# Side-chain requirements of a nanobody directed at VirB7

The target is VirB7 from Flavobacterium, a putative lipoprotein of the type IV secretion system.

Its sequence, possibly a single domain of the protein, is: MKKIVLLTLFLLTLTGCSIDDDQPNYSYEVLPIDSYILPQSFTLGQTYEIKLKYKKPSDCHSFQGIYYDKNLNVRTIGIQTTVLESTNCKPLTTEPIEVSFNFYVTNTGSYIFKFYKGEDANGQNIFEEVEIPVTN

The starting nanobody, numbered sequentially rather than by an antibody scheme, is: QVQLVESGGGLVQAGGSLRLSCAASGIDISRFVMAWYRQDPGKQRALVARIPNLDQTQYDDSVKGRFTISRDNAKNTVHLQMNSLKPEDTAVYYCNAINFLDKTNYWGQGTQVTVSS

The predicted pose of the binder on its target:
């Protein structure tokens, strides 16, 4: 019985190749930040909800999270998506979508937020930088 | 050089559990979106679970409530806890790391998971 089940599993894996040919493929795409809301200053030890908006380019894009890189006082922000690889994707002209994250202020001095704005003609990343001072 | 090394795969009976581990070297995983993918024979790799930098976890619908992705940035490891395993979970499981700023995308060599009924 167990050996027959093992042989059956082997046969099913061979037949699975033809069945699995229809599985969708997807890719990864980072979307630019359309807009953001930041205070003029942070208070040390406080937590702030940082609100962002982005535009969804097609109905094949799916939000996967906020990209957030921490390097000293620099915070780099982008929108992570997956894109279903399909010939049937429809372009969208929708209102920007709001997402947010909580930001806990631990550094003195200031923070530099780098918001991803897309790529230039040479394929280099464009950022909009905003410096926010920290007060006690 | 960058390496992602999966471990913890094997043969398990349906209803059982496995815990996959992905040990990274040559990168700091705290700067990466980490994921597990699986590949059935003759198919493309399919997302199982993703954990972005802010730990906004995402799961394929077929594994929600059964699988849990986690990361340990101090040990530079990512894990996939797989509970209530089913024969259809049989696949090679791959660890993946992506950084959108420098457009790097790294894959492990995979670990086989086989679920018998």
């Amino acid at each position: 019985m167990k050996k027959i089940v093992l042989l059956t599993l082997f046969l099913l894996t061979l037949t699975g190749c033809s069945i699995d040919d229809d599985q969708p493929n997807y890719s990864y795409e980072v979307l630019p930040i359309d807009s953001y809301i930041l205070p003029q200053s942070f208070t040390l030890g406080q937590t702030y909800e940082i609100k962002l908006k982005y535009k969804k380019p097609s109905d094949c894009h799916s939000f996967q999270g906020i990209y957030y890189d921490k390097n000293l006082n620099v915070r780099t922000i982008g929108i992570q998506t997956t894109v279903l690889e399909s010939t049937n994707c429809k372009p969208l002209t929708t209102e920007p979508i709001e997402v947010s994250f909580n930001f806990y202020v631990t550094n003195t001095g200031s923070y530099i937020f780098k918001f991803y704005k897309g790529e230039d003609a040479n394929g280099q990343n464009i950022f909009e930088e905003v410096e926010i001072p920290v007060t006690n | 050089q960058v390496q992602l090394v999966e471990s913890g795969g094997g043969l398990v009976q349906a209803g059982g559990s496995l815990r996959l581990s992905c040990a990274a070297s040559g990168i700091d995983i705290s700067r990466f979106v980490m994921a597990w993918y699986r590949q059935d024979p003759g198919k493309q790799r399919a997302l199982v679970a993703r954990i972005p930098n802010l730990d906004q976890t995402q799961y394929d619908d077929s594994v929600k409530g059964r699988f849990t992705i986690s990361r340990d940035n101090a040990k530079n490891t990512v894990h996939l806890q797989m509970n209530s395993l089913k024969p259809e979970d049989t696949a090679v499981y791959y660890c993946n790391a992506i950084n959108f700023l420098d457009k790097t995308n790294y894959w492990g060599q995979g670990t086989q998971v086989t679920v018998s009924s």

The site lies on β-strands of the target, where the aromatic Tyr28, Tyr67, Tyr68, Phe101 and Phe127 mingle with polar residues such as Gln64 and Asp69. The nanobody meets it mainly through its CDR2 and CDR3 loops. All structures and binding effects described here come from computation and would have to be confirmed by experiment. Each step modifies the best design so far, called the reference, and is compared with it.

## 1. Tyrosine in place of Phe100

Phe100, in CDR3, rests against target Val30 and Tyr67. Bearing the tyrosine substitution, the nanobody is predicted to bind less strongly, and phenylalanine stays. The pose shifts, and the ring leaves target Tyr67 for Tyr28 and Gln80 while keeping Val30. The added hydroxyl may fit the original niche poorly.

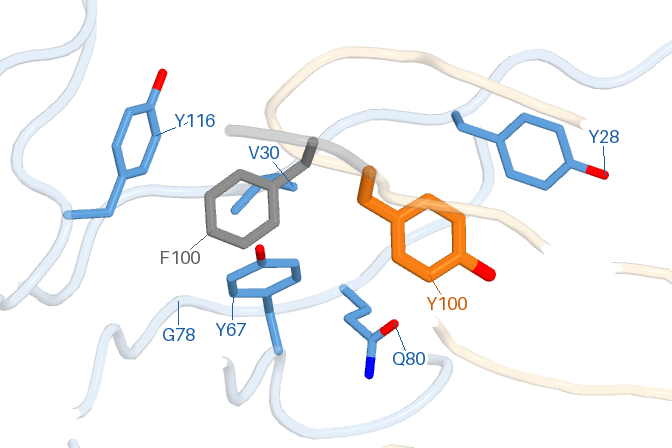
Tyrosine (orange) in place of Phe100 (gray), with target residues in blue, including Tyr28, Val30, Tyr67 and Gln80. Each close-up shows one of several predicted models, with close polar atoms joined by dashes; the text goes by what most predictions agree on, which may be fewer bonds.

## 2. Isoleucine in place of Leu101

Leu101, also in CDR3, contacts target Tyr67, Thr76 and Phe127, and its backbone hydrogen-bonds to Asn125. It would seem that isoleucine leaves predicted affinity lower, so leucine is retained. The variant cannot be placed reliably, which makes a poor fit of the β-branched side chain only a conjecture.

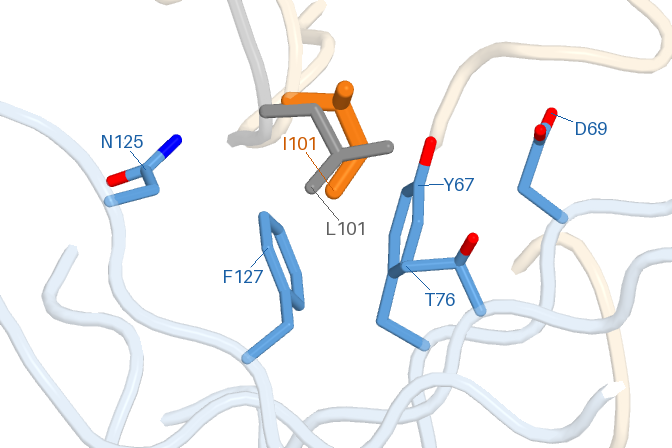
Isoleucine in place of Leu101, overlaid on the earlier pose beside target Tyr67, Thr76 and Phe127.

## 3. Aspartate in place of Pro52, tyrosine in place of Phe100

Pro52, in CDR2, grazes target Gln64, Gly65 and Gln80, while Phe100 lies against target Val30 and Tyr67. The computed effect of the pair on binding is an improvement, and both enter the reference.

Asp52 makes little contact, but in a shifted pose Tyr100 meets target Tyr28, Gln64, Gln80 and Thr81. Binder Gln58 loses its packing against target Gln64, and Leu101 its bond to target Asn125. Since tyrosine alone was unfavorable, replacing proline may allow a pose that suits it.

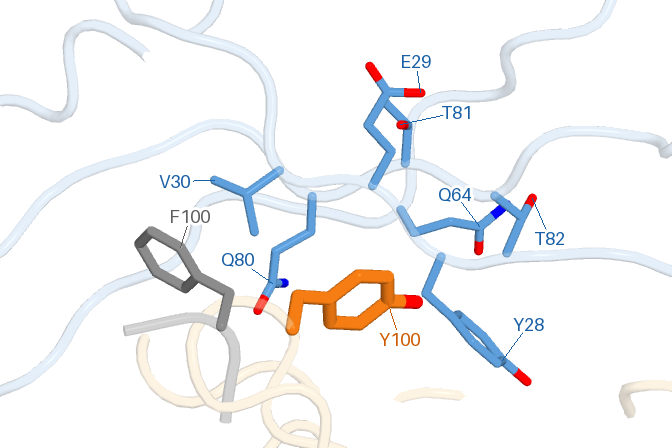
Tyrosine in place of Phe100, near target Tyr28, Gln64, Gln80 and Thr81.

## 4. Threonine in place of Asn99

Asn99, in CDR3, leans on target Tyr67. Bearing threonine, the nanobody is predicted to bind far less strongly, and the substitution is dropped. No dependable pose emerges to explain this, though threonine may lack the reach of the amide.

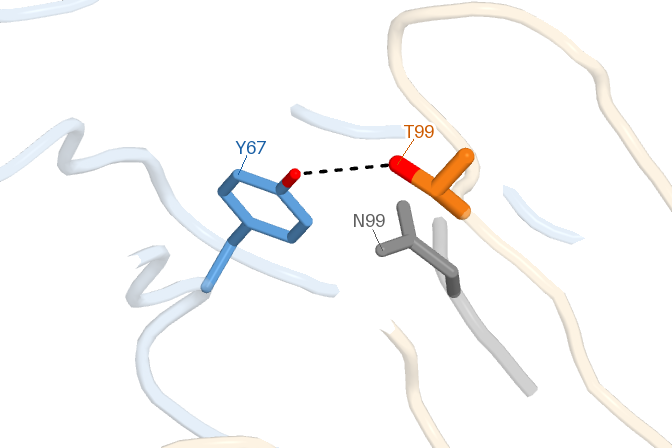
Threonine in place of Asn99, beside target Tyr67.

## 5. Glutamine in place of Asn53

Asn53, in CDR2, sits against target Tyr68. It would seem that glutamine leaves modelled affinity far higher, and it is carried forward. Gln53 keeps that contact and adds a hydrogen bond to target Gln80, probably because the extra methylene brings its amide within range.

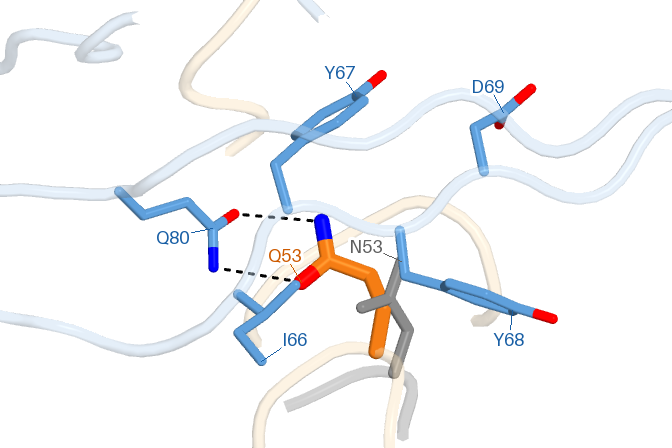
Glutamine in place of Asn53, with target Tyr68 and Gln80.

## 6. Threonine in place of Tyr100, asparagine in place of Leu101

Tyr100 contacts target Tyr28, Gln64, Gln80 and Thr81, and Leu101 now nestles among target Val30, Tyr67, Tyr116 and Phe127. The predicted effect on binding is a large reduction, and neither substitution is kept.

In a different pose, both new residues touch target Tyr28, with hydrogen bonds from Thr100 to target Thr82 and from Asn101 to target Gln80. These probably cannot repay the lost hydrophobic burial, although the two contributions cannot be separated.

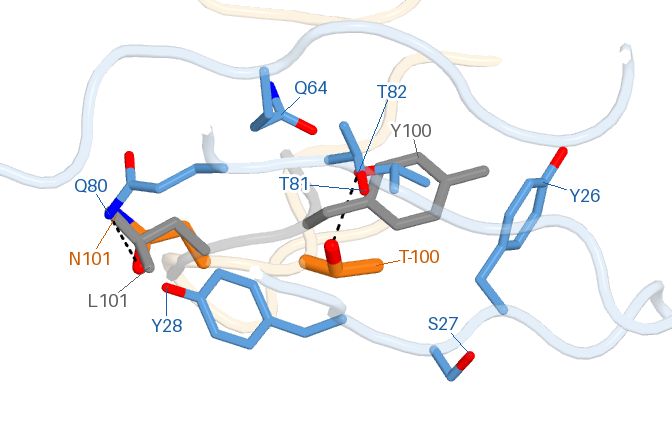
Threonine and asparagine in place of Tyr100 and Leu101, with the old binder overlaid on the new pose near target Tyr28, Gln80 and Thr82.

## 7. Lysine in place of Tyr100

Here the ring contacting target Tyr28, Gln64, Gln80 and Thr81 is replaced alone. Bearing lysine, the nanobody is expected to bind far less strongly, so tyrosine remains.

Lys100 lies along target Tyr28 and Val30 and bonds to the Tyr28 backbone. The shifted pose gains hydrogen bonds elsewhere but separates binder Gln44 from target Gln23. A flexible, charged chain seems a poor substitute for an aromatic face.

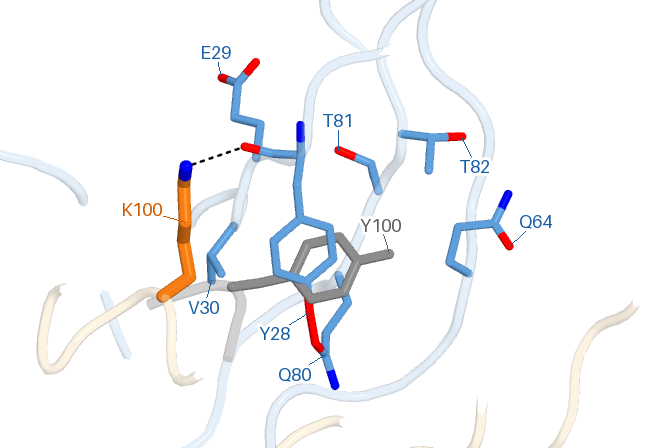
Lysine in place of Tyr100, near target Tyr28, Val30 and Gln80.

## 8. Glutamine in place of Asp52

Asp52 only brushes target Gly65, Ile66 and Gln80. It would seem that glutamine leaves computed affinity higher, and it joins the reference.

Gln52 packs against target Gln64 and hydrogen-bonds to Gln80, suggesting that a longer, neutral amide suits this polar patch. As the pose shifts, binder Gln58 regains its packing with target Gln64 and bonds to its backbone, while Gln44 and Tyr100 lose target Gln23 and Thr81, respectively.

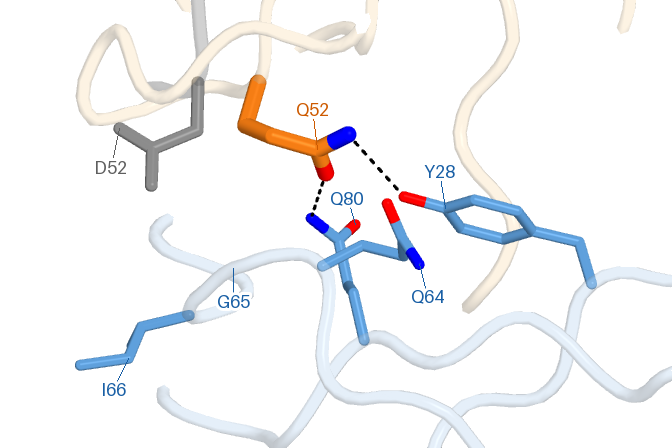
Glutamine in place of Asp52, with target Gln64, Gly65 and Gln80.

## 9. Lysine in place of Gln58

Gln58, in CDR2, rests on target Gln64 and hydrogen-bonds to both its side chain and its backbone. The modelled effect of lysine on binding is a reduction, and glutamine stays. Lys58 scarcely reaches that residue, although binder Gln52 gains a bond to its backbone. The likely loss is the amide, which can accept hydrogen bonds as well as donate them.

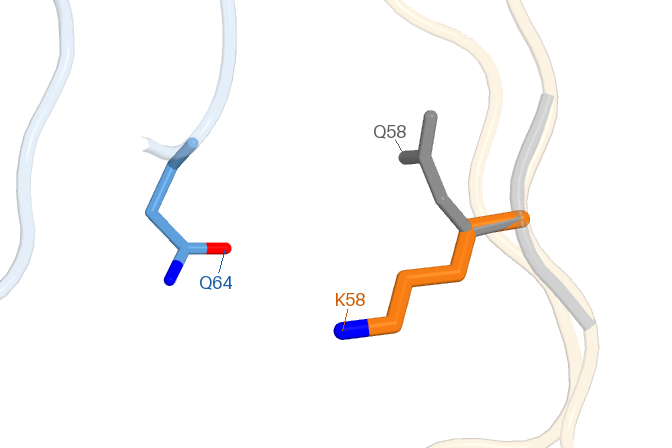
Lysine in place of Gln58, with the old binder overlaid on the new pose beside target Gln64.

## 10. Methionine in place of Tyr100, serine in place of Leu101

Tyr100 now rests on target Tyr28, and Leu101 on target Val30, Tyr67, Tyr116 and Phe127. Bearing both substitutions, the nanobody is predicted to bind far less strongly, and the reference stands.

Met100 moves onto target Val30 and Tyr67, while Ser101 makes only glancing contact. In the shifted pose, binder Gln52 and Gln53 both lose their bonds to target Gln80. Those losses and the missing leucine bulk plausibly contribute, but neither substitution can be singled out.

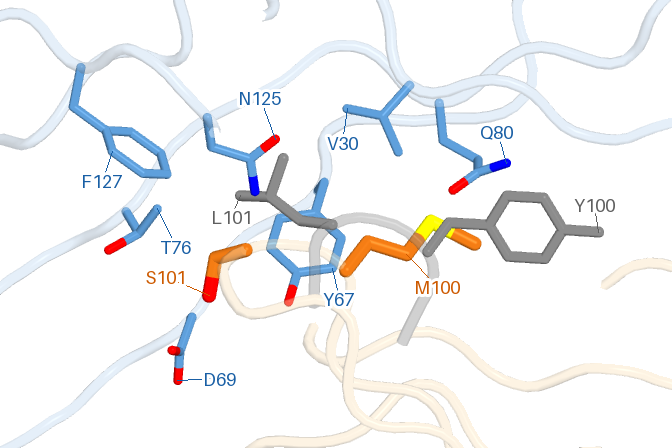
Methionine and serine in place of Tyr100 and Leu101, near target Val30, Tyr67 and Phe127.

## 11. Glutamate in place of Asp28

Binder Asp28, in CDR1, has no persistent contact with the target. It would seem that glutamate leaves predicted affinity about where it was, and it is not adopted. The longer acid likewise finds no partner, which probably explains the indifference.

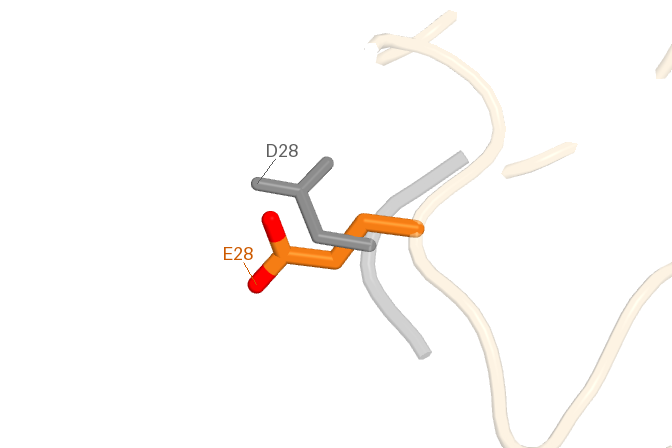
Glutamate in place of Asp28, with no target residue near enough to draw.

## 12. Valine in place of Ile29

Neighboring Ile29 also lacks a steady target partner. The computed effect of valine on binding is roughly neutral, and isoleucine is kept. Val29 remains off the interface, and binder Gln58 loses its packing against target Gln64 at no evident cost.

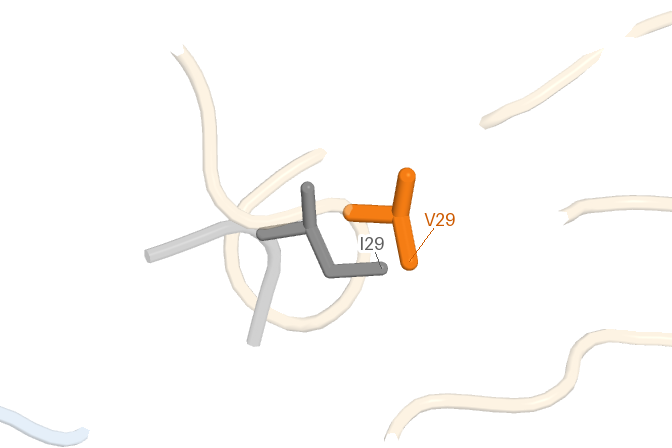
Valine in place of Ile29, with no target residue within drawing range.

## 13. Valine in place of Gln56

Gln56, in CDR2, skims the target from Phe63 to Ile66. Bearing valine, the nanobody is expected to bind with essentially unchanged strength, so the reference stands. Val56 makes no lasting contact, while binder Gln52 gains a bond to the target Gln64 backbone and Tyr100 regains target Thr81. Position 56 appears peripheral.

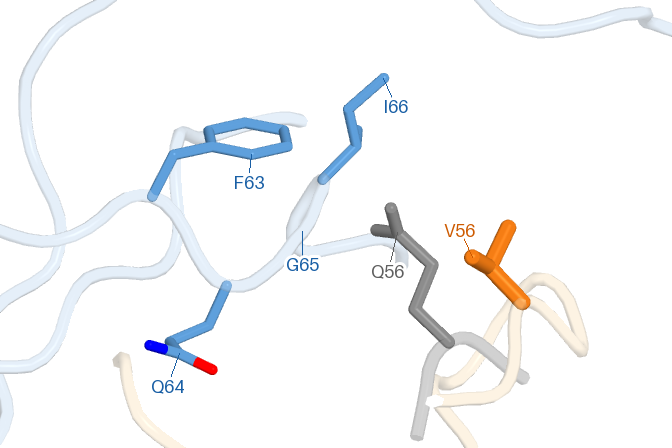
Valine in place of Gln56, alongside target Phe63, Gln64, Gly65 and Ile66.

## 14. Tyrosine in place of Leu54

Leu54, in CDR2, occupies a hydrophobic patch formed by target Ile66, Tyr68 and Phe101. It would seem that tyrosine leaves modelled affinity far lower, and leucine is retained.

Tyr54 keeps both aromatic partners and bonds to the backbone of target Asn102, but loses Ile66. The pose shifts, with binder Arg50 bonding to target Tyr28. The long, flat ring probably cannot settle as leucine does.

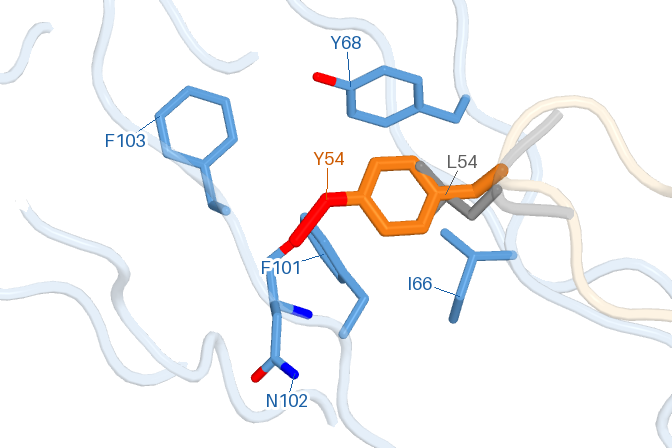
Tyrosine in place of Leu54, among target Ile66, Tyr68, Phe101 and Asn102.

## 15. Tyrosine in place of Gln53

Gln53 touches target Tyr68 and hydrogen-bonds to Gln80. The predicted effect of tyrosine on binding, judged against the reference, is a large reduction, so glutamine stays. Tyr53 contacts target Tyr67 and Tyr68, and the shifted pose loosens binder Gln58 from target Gln64. Like asparagine, tyrosine lacks the bond to target Gln80, which suggests that this bond matters.

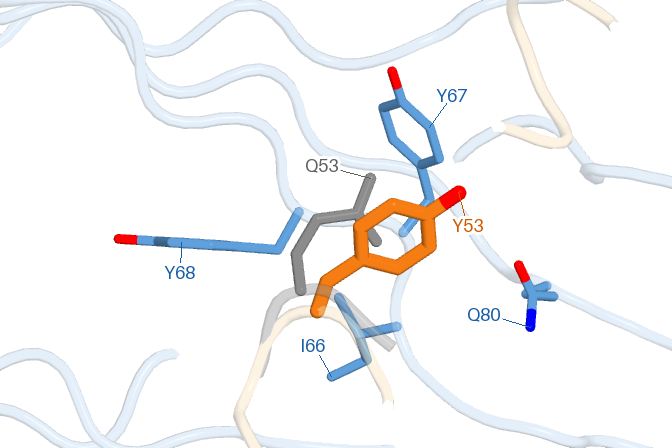
Tyrosine in place of Gln53, with target Tyr67, Tyr68 and Gln80.

## 16. Tryptophan in place of Tyr100

In the reference, Tyr100 packs only against target Tyr28. Bearing tryptophan, the nanobody is predicted to bind more strongly, and the substitution is adopted. Trp100 keeps target Tyr28 and adds Gln64, Gln80 and Thr81. The broader indole apparently spans a surface that tyrosine covers only partly in this pose.

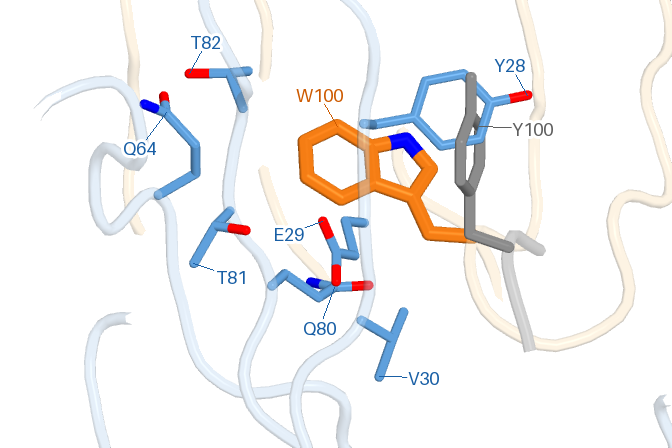
Tryptophan in place of Tyr100, near target Tyr28, Gln64, Gln80 and Thr81.

## 17. Threonine in place of Asn99, beside Trp100

Asn99 now both packs against and hydrogen-bonds to target Tyr67. It would seem that threonine leaves computed affinity lower, and asparagine remains. Thr99 holds no stable contact, consistent with a branched side chain too short to engage that tyrosine.

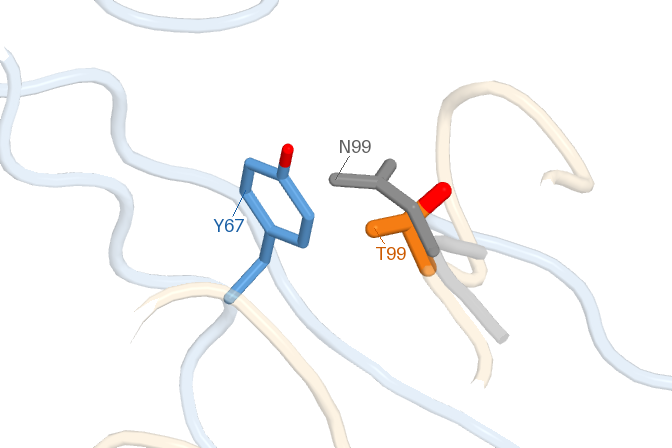
Threonine in place of Asn99, next to target Tyr67.

## The resulting design and what the target favors

The best design is that of step 16, which differs from the start by Gln52, Gln53 and Trp100. It is predicted to bind far more strongly than the starting nanobody, and its interface is modelled with confidence.

Its sequence is: QVQLVESGGGLVQAGGSLRLSCAASGIDISRFVMAWYRQDPGKQRALVARIQQLDQTQYDDSVKGRFTISRDNAKNTVHLQMNSLKPEDTAVYYCNAINWLDKTNYWGQGTQVTVSS

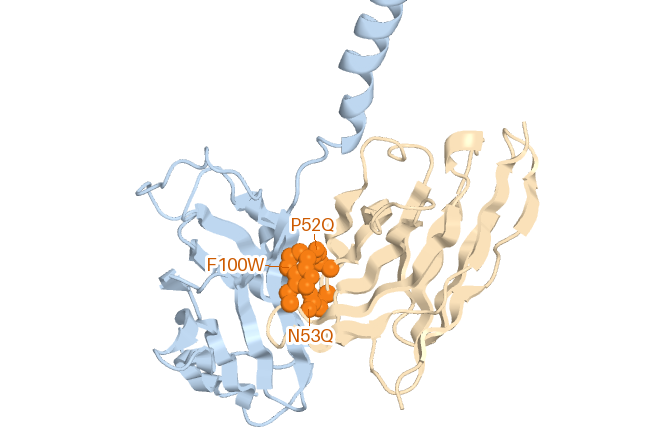
The whole final complex, with the target pale blue, the binder pale orange and the side chains that differ from the start as orange spheres.

In CDR2, the predictions favor long, neutral amides: glutamines at 52 and 53 reaching target Gln80, and at 58 engaging target Gln64. Leucine at 54 suits the patch of target Ile66, Tyr68 and Phe101. In CDR3, they favor asparagine at 99 against target Tyr67, a broad aromatic at 100 across target Tyr28, Gln64, Gln80 and Thr81, and leucine at 101 among target Val30, Tyr67, Tyr116 and Phe127. Binder Arg31 forms a salt bridge with target Asp69, and Ile98 contacts target Tyr28, but neither was varied.

The predictions disfavor tyrosine at 53 or 54, lysine at 58 or 100, β-branched residues at 99 or 101, and paired substitutions that remove the ring at 100 while making 101 small and polar. The substitutions tried at binder positions 28, 29 and 56 matter little. Added hydrogen bonds appear to help predicted binding when the main hydrophobic packing is preserved, but not when they come at its expense.